The binder covers a patch of a phage head-tail adapter protein made of a loop near the N terminus, neighbouring strands and the edge of a helix. This surface combines exposed backbone and hydrophobic side chains with scattered charges. The binder is a 66-residue minibinder with two helices.

Target sequence: MALKAYRETLNDGFLQYGYKKTERSEEGKRIGEKFHEEGKLAYKVMSLRDSDYKVVGVLTTGLDVKVKTLYPPSFRKINKNKLKVLIDGIEYDVIKADHDSNKQYLFFYLQQAVKSRE

Starting binder sequence: DEFERYYEDYLYQIKAMIKLLLKRYRANGGKFTEKDRRKMEDVREWNERLKRMRAKVLAERAAQNQ

Backbone model:
């Protein structure tokens, strides 16, 4: 049985993470919202397990996707409140951001921010 | 250095993505799907971002060695 290579391949695509910020005029009038990217990461979609739903279920009932990415060094210092992720133009709220013990990989637990009726 | 490891891991992921996309291109009769064409564009953008980040770090290190 061959040993598995240590480095995982994260090739489902690239995601952006960051924040939505209110845009205002010089007079302070709200004119819209804009996504401000903090970073862009290669990712792999993870299978959702019952334990993932239990963790997220305590916080919310709407876990849609879990992704694995590299852990960028700058992620240690960012404000994780209201963090957003964009995948293929779809906006997700970050319910939880977790990492392995060595901070090699980052895991986003994501809920789609606005679901359209289909 | 933590940044160097991150840069090398990220470069590995870019190379793995290119390899996958080329494999699918050949399997798809020498054509990309629309999704894969967009992913190739994303890979090019990310490679340019990584080049700029690496250049910045190297310039900072050269300044420190003086």

All structures and binding effects described here are computed, not measured. Each design mutates the working design, the best binder so far, and is compared with it. Mutations carry forward only where stated.

The first design changes K to R at position 39, in helix 2, where the lysine only grazes target D12 and G13. Swapped into the starting binder, the mutation is predicted to boost binding, and this becomes the working design. R39 hydrogen bonds to the backbone of target N11 and rests against target F14, probably helped by the reach and flat face of its guanidinium group.

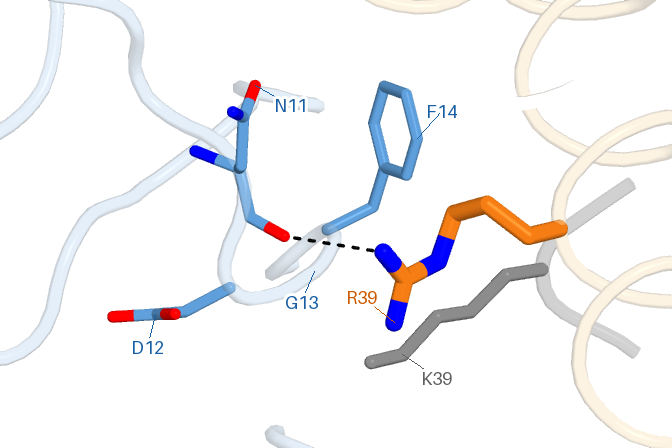
K to R at position 39 beside target N11, D12, G13 and F14, with the old side chain gray, the new one orange and target residues blue. These views use one predicted model apiece and draw its polar contacts as dashes; the description keeps to bonds found in a majority of the models.

In helix 1, Q13 hydrogen bonds to the backbone of target E8 and L10 and lies against L10. Q to I at position 13, compared with the working design, is predicted to reduce affinity sharply. Isoleucine contacts target T9, L10 and L70, but its side chain cannot hydrogen bond, so packing apparently does not replace the polar link.

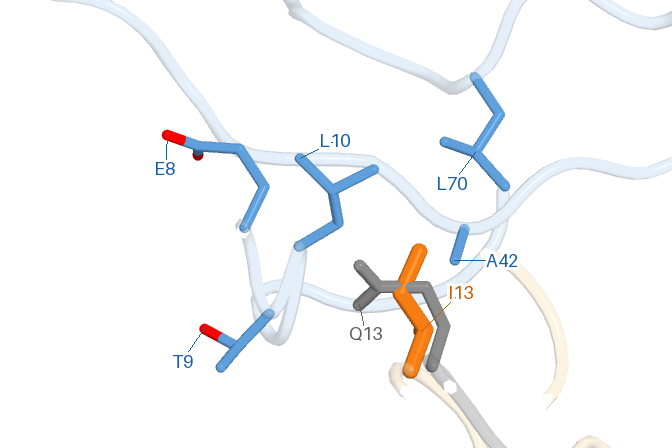
Q to I at position 13, with target E8, T9, L10, A42 and L70.

The next design combines R to T at position 5, Y to V at position 6 and R to E at position 49. R5 hydrogen bonds to the backbone of target N102 and K103, Y6 covers target L70 through P73, and R49 pairs with target E37. For this variant, the modelled strength of binding shrinks greatly. T5 has no stable contact, V6 reaches only P73, and E49 puts a negative charge beside E37. Any of these could contribute.

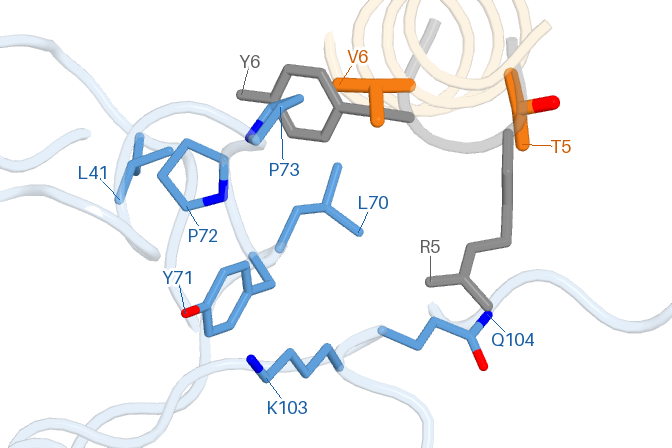
Y to V at position 6 and R to T at position 5, with target L70 through P73, K103 and Q104.

Y to F at position 12 is paired with L to E at position 58. Y12 lies against target R7 and hydrogen bonds to its backbone, while L58 has no lasting contact. The mutant's predicted binding is diminished. The binder adopts a different pose, with F12 against target L10, F14 and A42, and E58 still free. The lost hydroxyl may have helped fix the original placement.

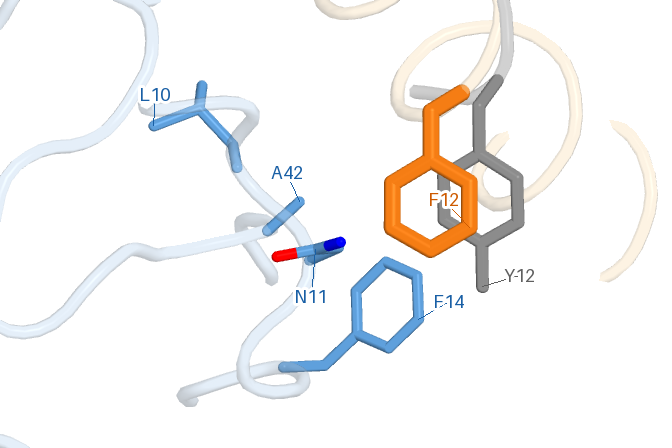
Y to F at position 12, with the old binder laid onto the new pose and target L10, N11, F14 and A42 drawn.

Q to A at position 13 and V to L at position 43 alter the glutamine bonded to the target loop and a valine resting on target F14. Introduced into the working design, they are predicted to impair binding severely. No reliable pose emerges. Alanine cannot make the hydrogen bonds and leucine may fit poorly, but their effects are not separated.

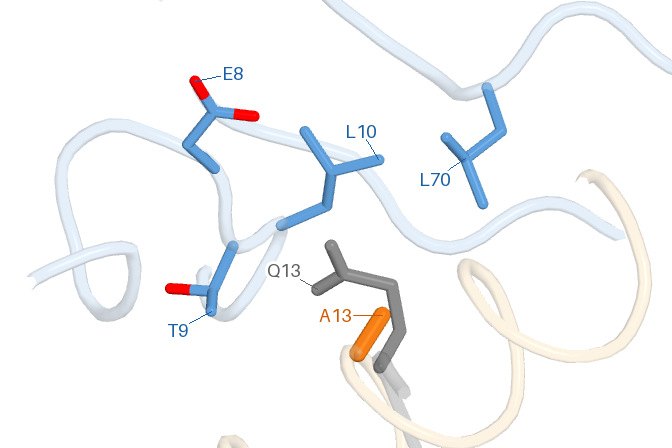
Q to A at position 13, with target E8, T9, L10 and L70.

Another design joins D to E at position 42 with V to L at position 43. Both original residues touch target F14, and D42 also forms a salt bridge with target K40. Relative to the working design, the pair is expected to lower affinity greatly. L43 still meets F14, but E42 only brushes F14 and K40, and binder R39 loses its bond to target N11. The larger side chains may disturb the seating of helix 2.

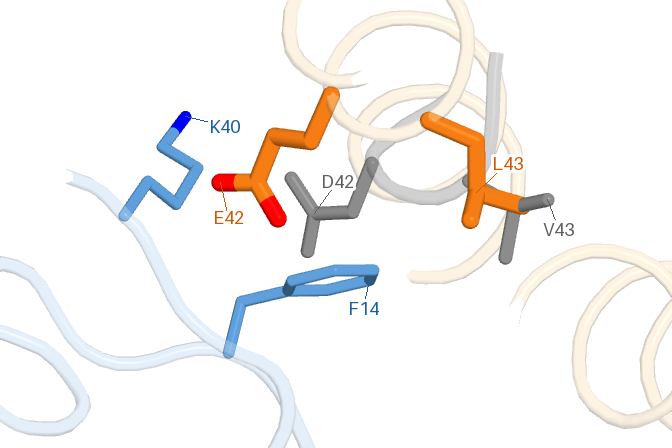
D to E at position 42 and V to L at position 43, with target F14 and K40.

E to F at position 2 accompanies Q to K at position 13. E2 contacts target P73 and pairs with target R76, while Q13 bonds to the loop backbone. The computed strength of binding falls steeply, and the binder cannot be placed with confidence. Plausibly, both the lost salt bridge and a positive charge near target R7 are unfavorable.

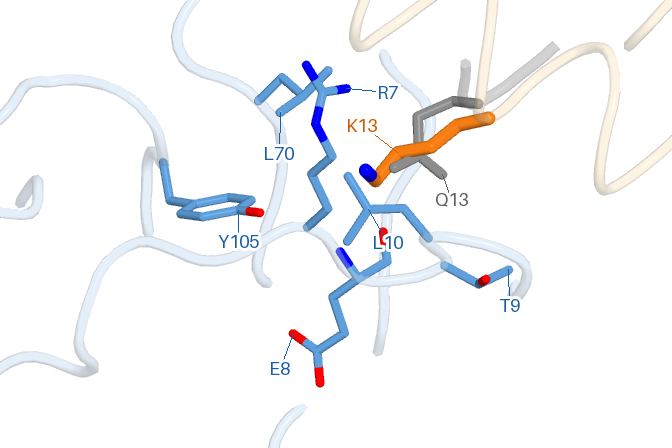
Q to K at position 13, with target R7 through L10, L70 and Y105.

Y to F at position 10 and E to M at position 45 replace a tyrosine that skims target L70 and a glutamate paired with target K40. Predicted binding of this mutant is much diminished. F10 settles against L70, but M45 hardly reaches K40, and binder W46 loses its hold on the K40 backbone and target L41. Removing the charge pair may loosen helix 2, although neither mutation is tested alone.

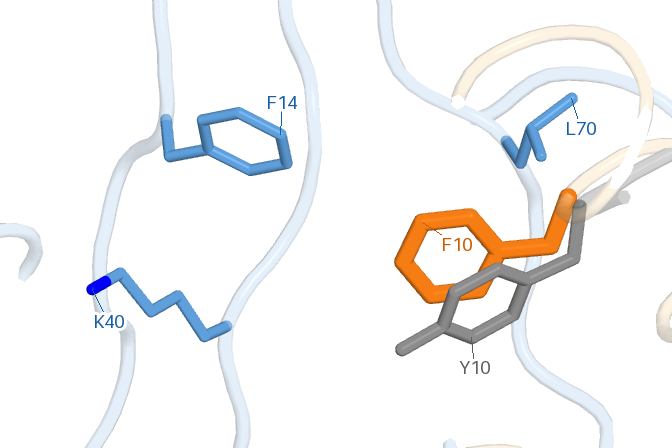
Y to F at position 10, with target F14, K40 and L70.

Q to E at position 13, E to P at position 34 and D to E at position 42 come next. Q13 bonds to the target loop, E34 has no steady partner, and D42 contacts target F14 and K40. Together they boost predicted binding, and all three enter the working design. E13 keeps the bond to the backbone of target L10, P34 makes no stable contact, and E42 retains F14 without the K40 salt bridge. These contacts do not explain the gain, though a negative charge may suit nearby target R7.

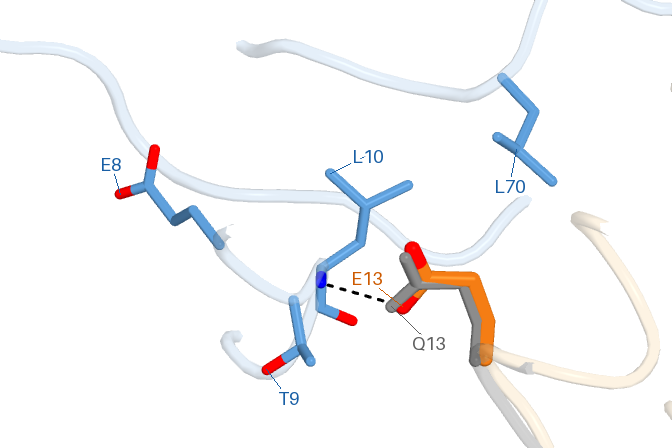
Q to E at position 13, with target E8, T9, L10 and L70.

Y to H at position 10 revisits the tyrosine at the edge of target L70. Compared with the working design, it is predicted to preserve affinity, and the tyrosine stays. Histidine touches L70 just as lightly, suggesting that this peripheral site contributes little.

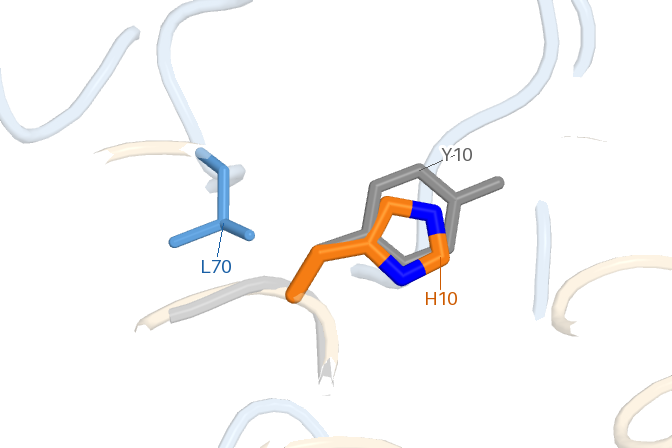
Y to H at position 10, with target L70.

R to T at position 5 is now made alone, replacing the arginine that bonds to the backbone of target N102 and K103 and lies against Q104. For this variant, modelled binding weakens. T5 has no lasting contact, and binder D9 loses a hydrogen bond to Q104. The cost could come from these losses or from threonine's poor helix-forming tendency.

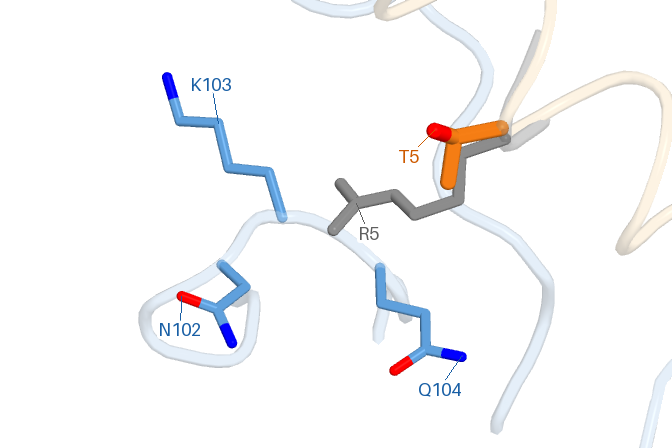
R to T at position 5, with target N102, K103 and Q104.

V to Y at position 43 enlarges the side chain resting on target F14. The mutant's computed binding is greatly diminished. Y43 still contacts F14, but the salt bridge from binder E45 to target K40 and the bond from binder D9 to target Q104 disappear. The ring probably shifts the binder at a site better suited to a compact residue.

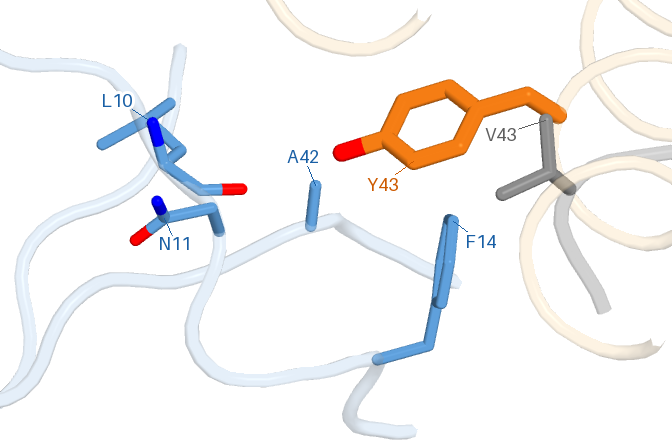
V to Y at position 43, with target L10, N11, F14 and A42.

M to F at position 17 is combined with L to H at position 20, both in helix 1. M17 lies against target N11 and F14, and L20 barely reaches N11. Swapped in together, they are predicted to boost binding, and both join the working design. F17 extends its contact to target G13, and H20 rests on N11. Binder R39 leaves F14 for G13 and a salt bridge with target D88. The rings may cover this stretch more fully, though neither can be credited alone.

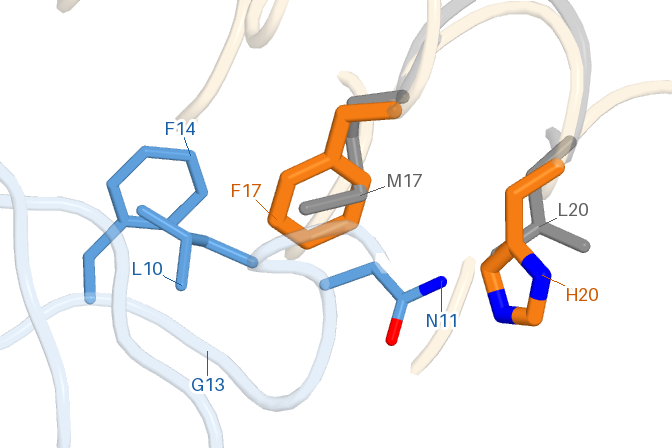
M to F at position 17 and L to H at position 20, with target L10, N11, G13 and F14.

The following design makes R to A at position 5 and E to Q at position 13. R5 bonds to the backbone of target N102 and K103, while E13 now pairs with target R7 besides bonding to L10. Affinity is predicted to stay about level with the working design, which is retained. A5 has no stable contact, and Q13 keeps the L10 bond without the salt bridge. Unless the mutations offset each other, neither lost interaction is essential, and threonine's earlier cost may reflect its branched shape.

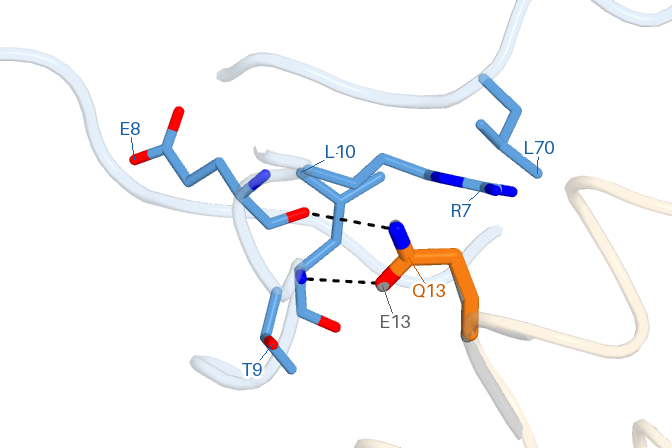
E to Q at position 13, with target R7 through L10 and L70.

L to E at position 58, made alone, alters a helix 2 residue with no steady target contact. The modelled strength of binding persists, and the leucine stays. E58 is likewise uninvolved, which points to position 12 as the likelier cause of the earlier change in pose.

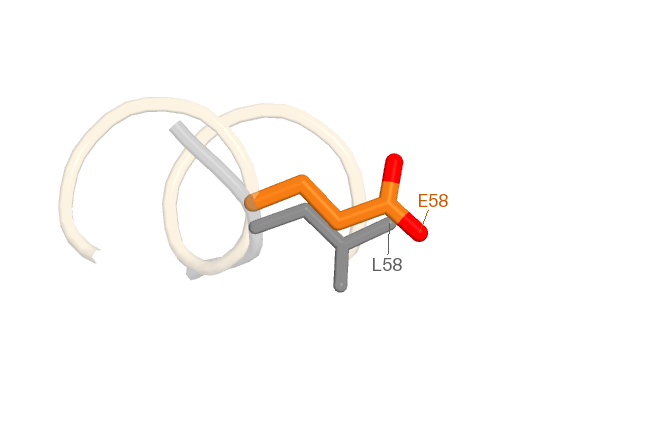
L to E at position 58, with no target residue close enough to draw.

Y to P at position 6 and R to F at position 49 replace the ring covering target L70 through P73 and the arginine paired with target E37. Predicted binding of the mutant is heavily diminished, with no dependable pose. Proline may distort helix 1 as well as uncover that patch, while phenylalanine cannot form the salt bridge.

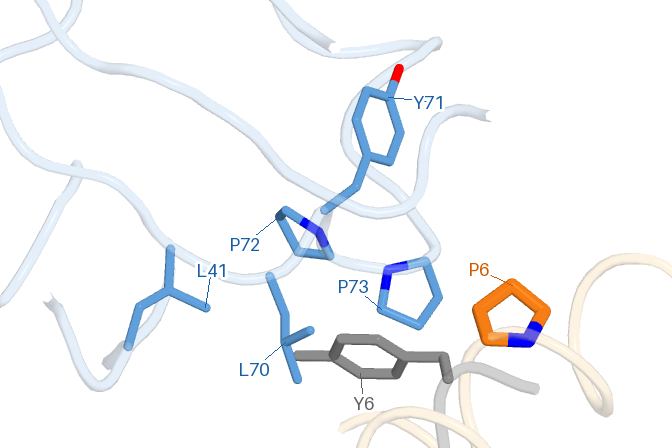
Y to P at position 6, with target L41 and L70 through P73.

A to L at position 16, E to W at position 45 and R to H at position 49 are made together. A16 touches target T9, while E45 and R49 pair with target K40 and E37, respectively. The mutations are expected to impair binding severely. L16 and W45 still meet T9 and K40, but H49 has no steady partner, and binder W46 loses contacts with target K40 and L41. Losing both salt bridges is a plausible cause.

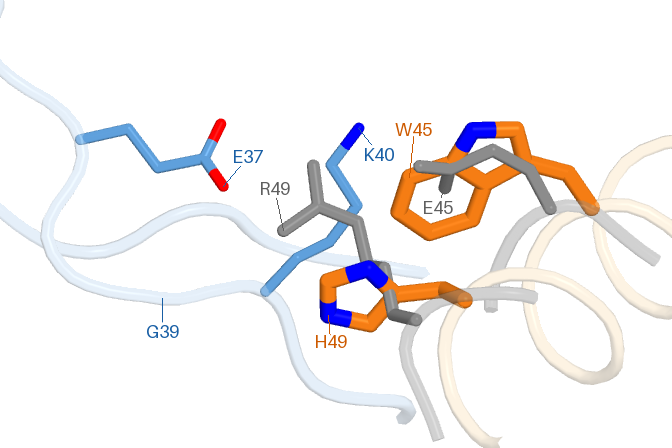
R to H at position 49 and E to W at position 45, with target E37, G39 and K40.

E to R at position 2, E to R at position 13 and V to L at position 43 replace the partners of target R76, R7 and F14, respectively. Compared with the working design, they are predicted to reduce affinity greatly. No credible pose is found. Both charge reversals would set arginine against arginine, and the leucine may add to the difficulty.

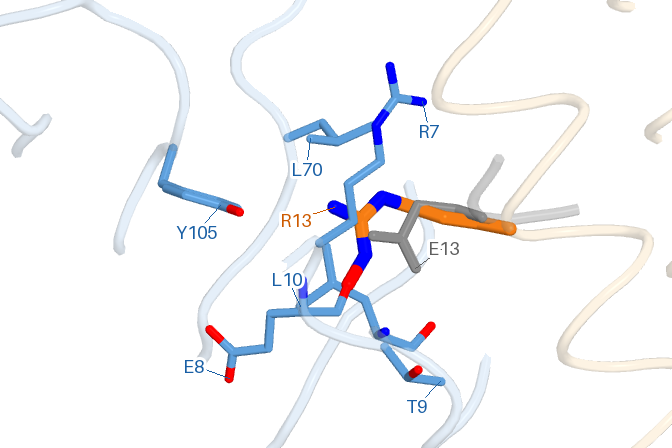
E to R at position 13, with target R7 through L10, L70 and Y105.

The best design overall carries R39, E13, P34, E42, F17 and H20. Its interface is modelled with confidence, and its predicted binding is far stronger than that of the starting binder.

Final binder sequence: DEFERYYEDYLYEIKAFIKHLLKRYRANGGKFTPKDRRRMEEVREWNERLKRMRAKVLAERAAQNQ

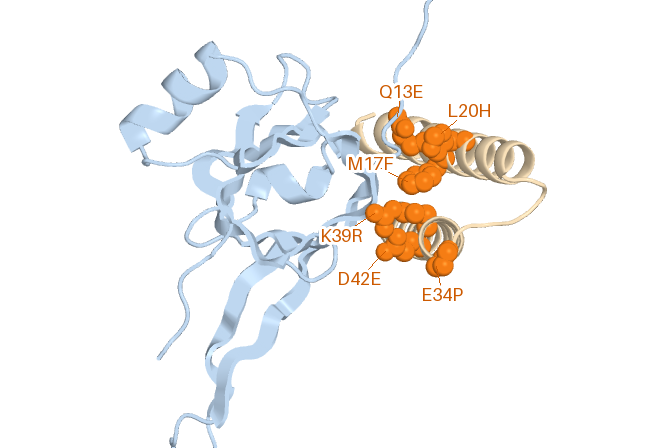
The final complex, with the target pale blue, the binder pale orange and side chains that differ from the start as orange spheres.

On helix 1, the predictions favor glutamate or glutamine at position 13 to hydrogen bond with the target loop. They also favor keeping Y6 over target L70 through P73, Y12 against target R7 and an acid at position 2 facing target R76, with F17 and H20 together covering the region around target N11. On helix 2, they favor arginine at position 39 near target D12, G13 and D88, a compact valine at position 43 on target F14, and W46 across F14 and target K40 through A42. Beside these, E45 and R49 complement target K40 and E37.

The predictions disfavor threonine at position 5, a hydrophobic residue at position 13 and bulk at position 43. Evidence from combined mutations also argues against positive charge at positions 2 and 13, replacing Y6, and removing the salt bridges at positions 45 and 49. Positions 10 and 58 appear more tolerant, accepting histidine and glutamate, respectively, with little predicted effect on binding.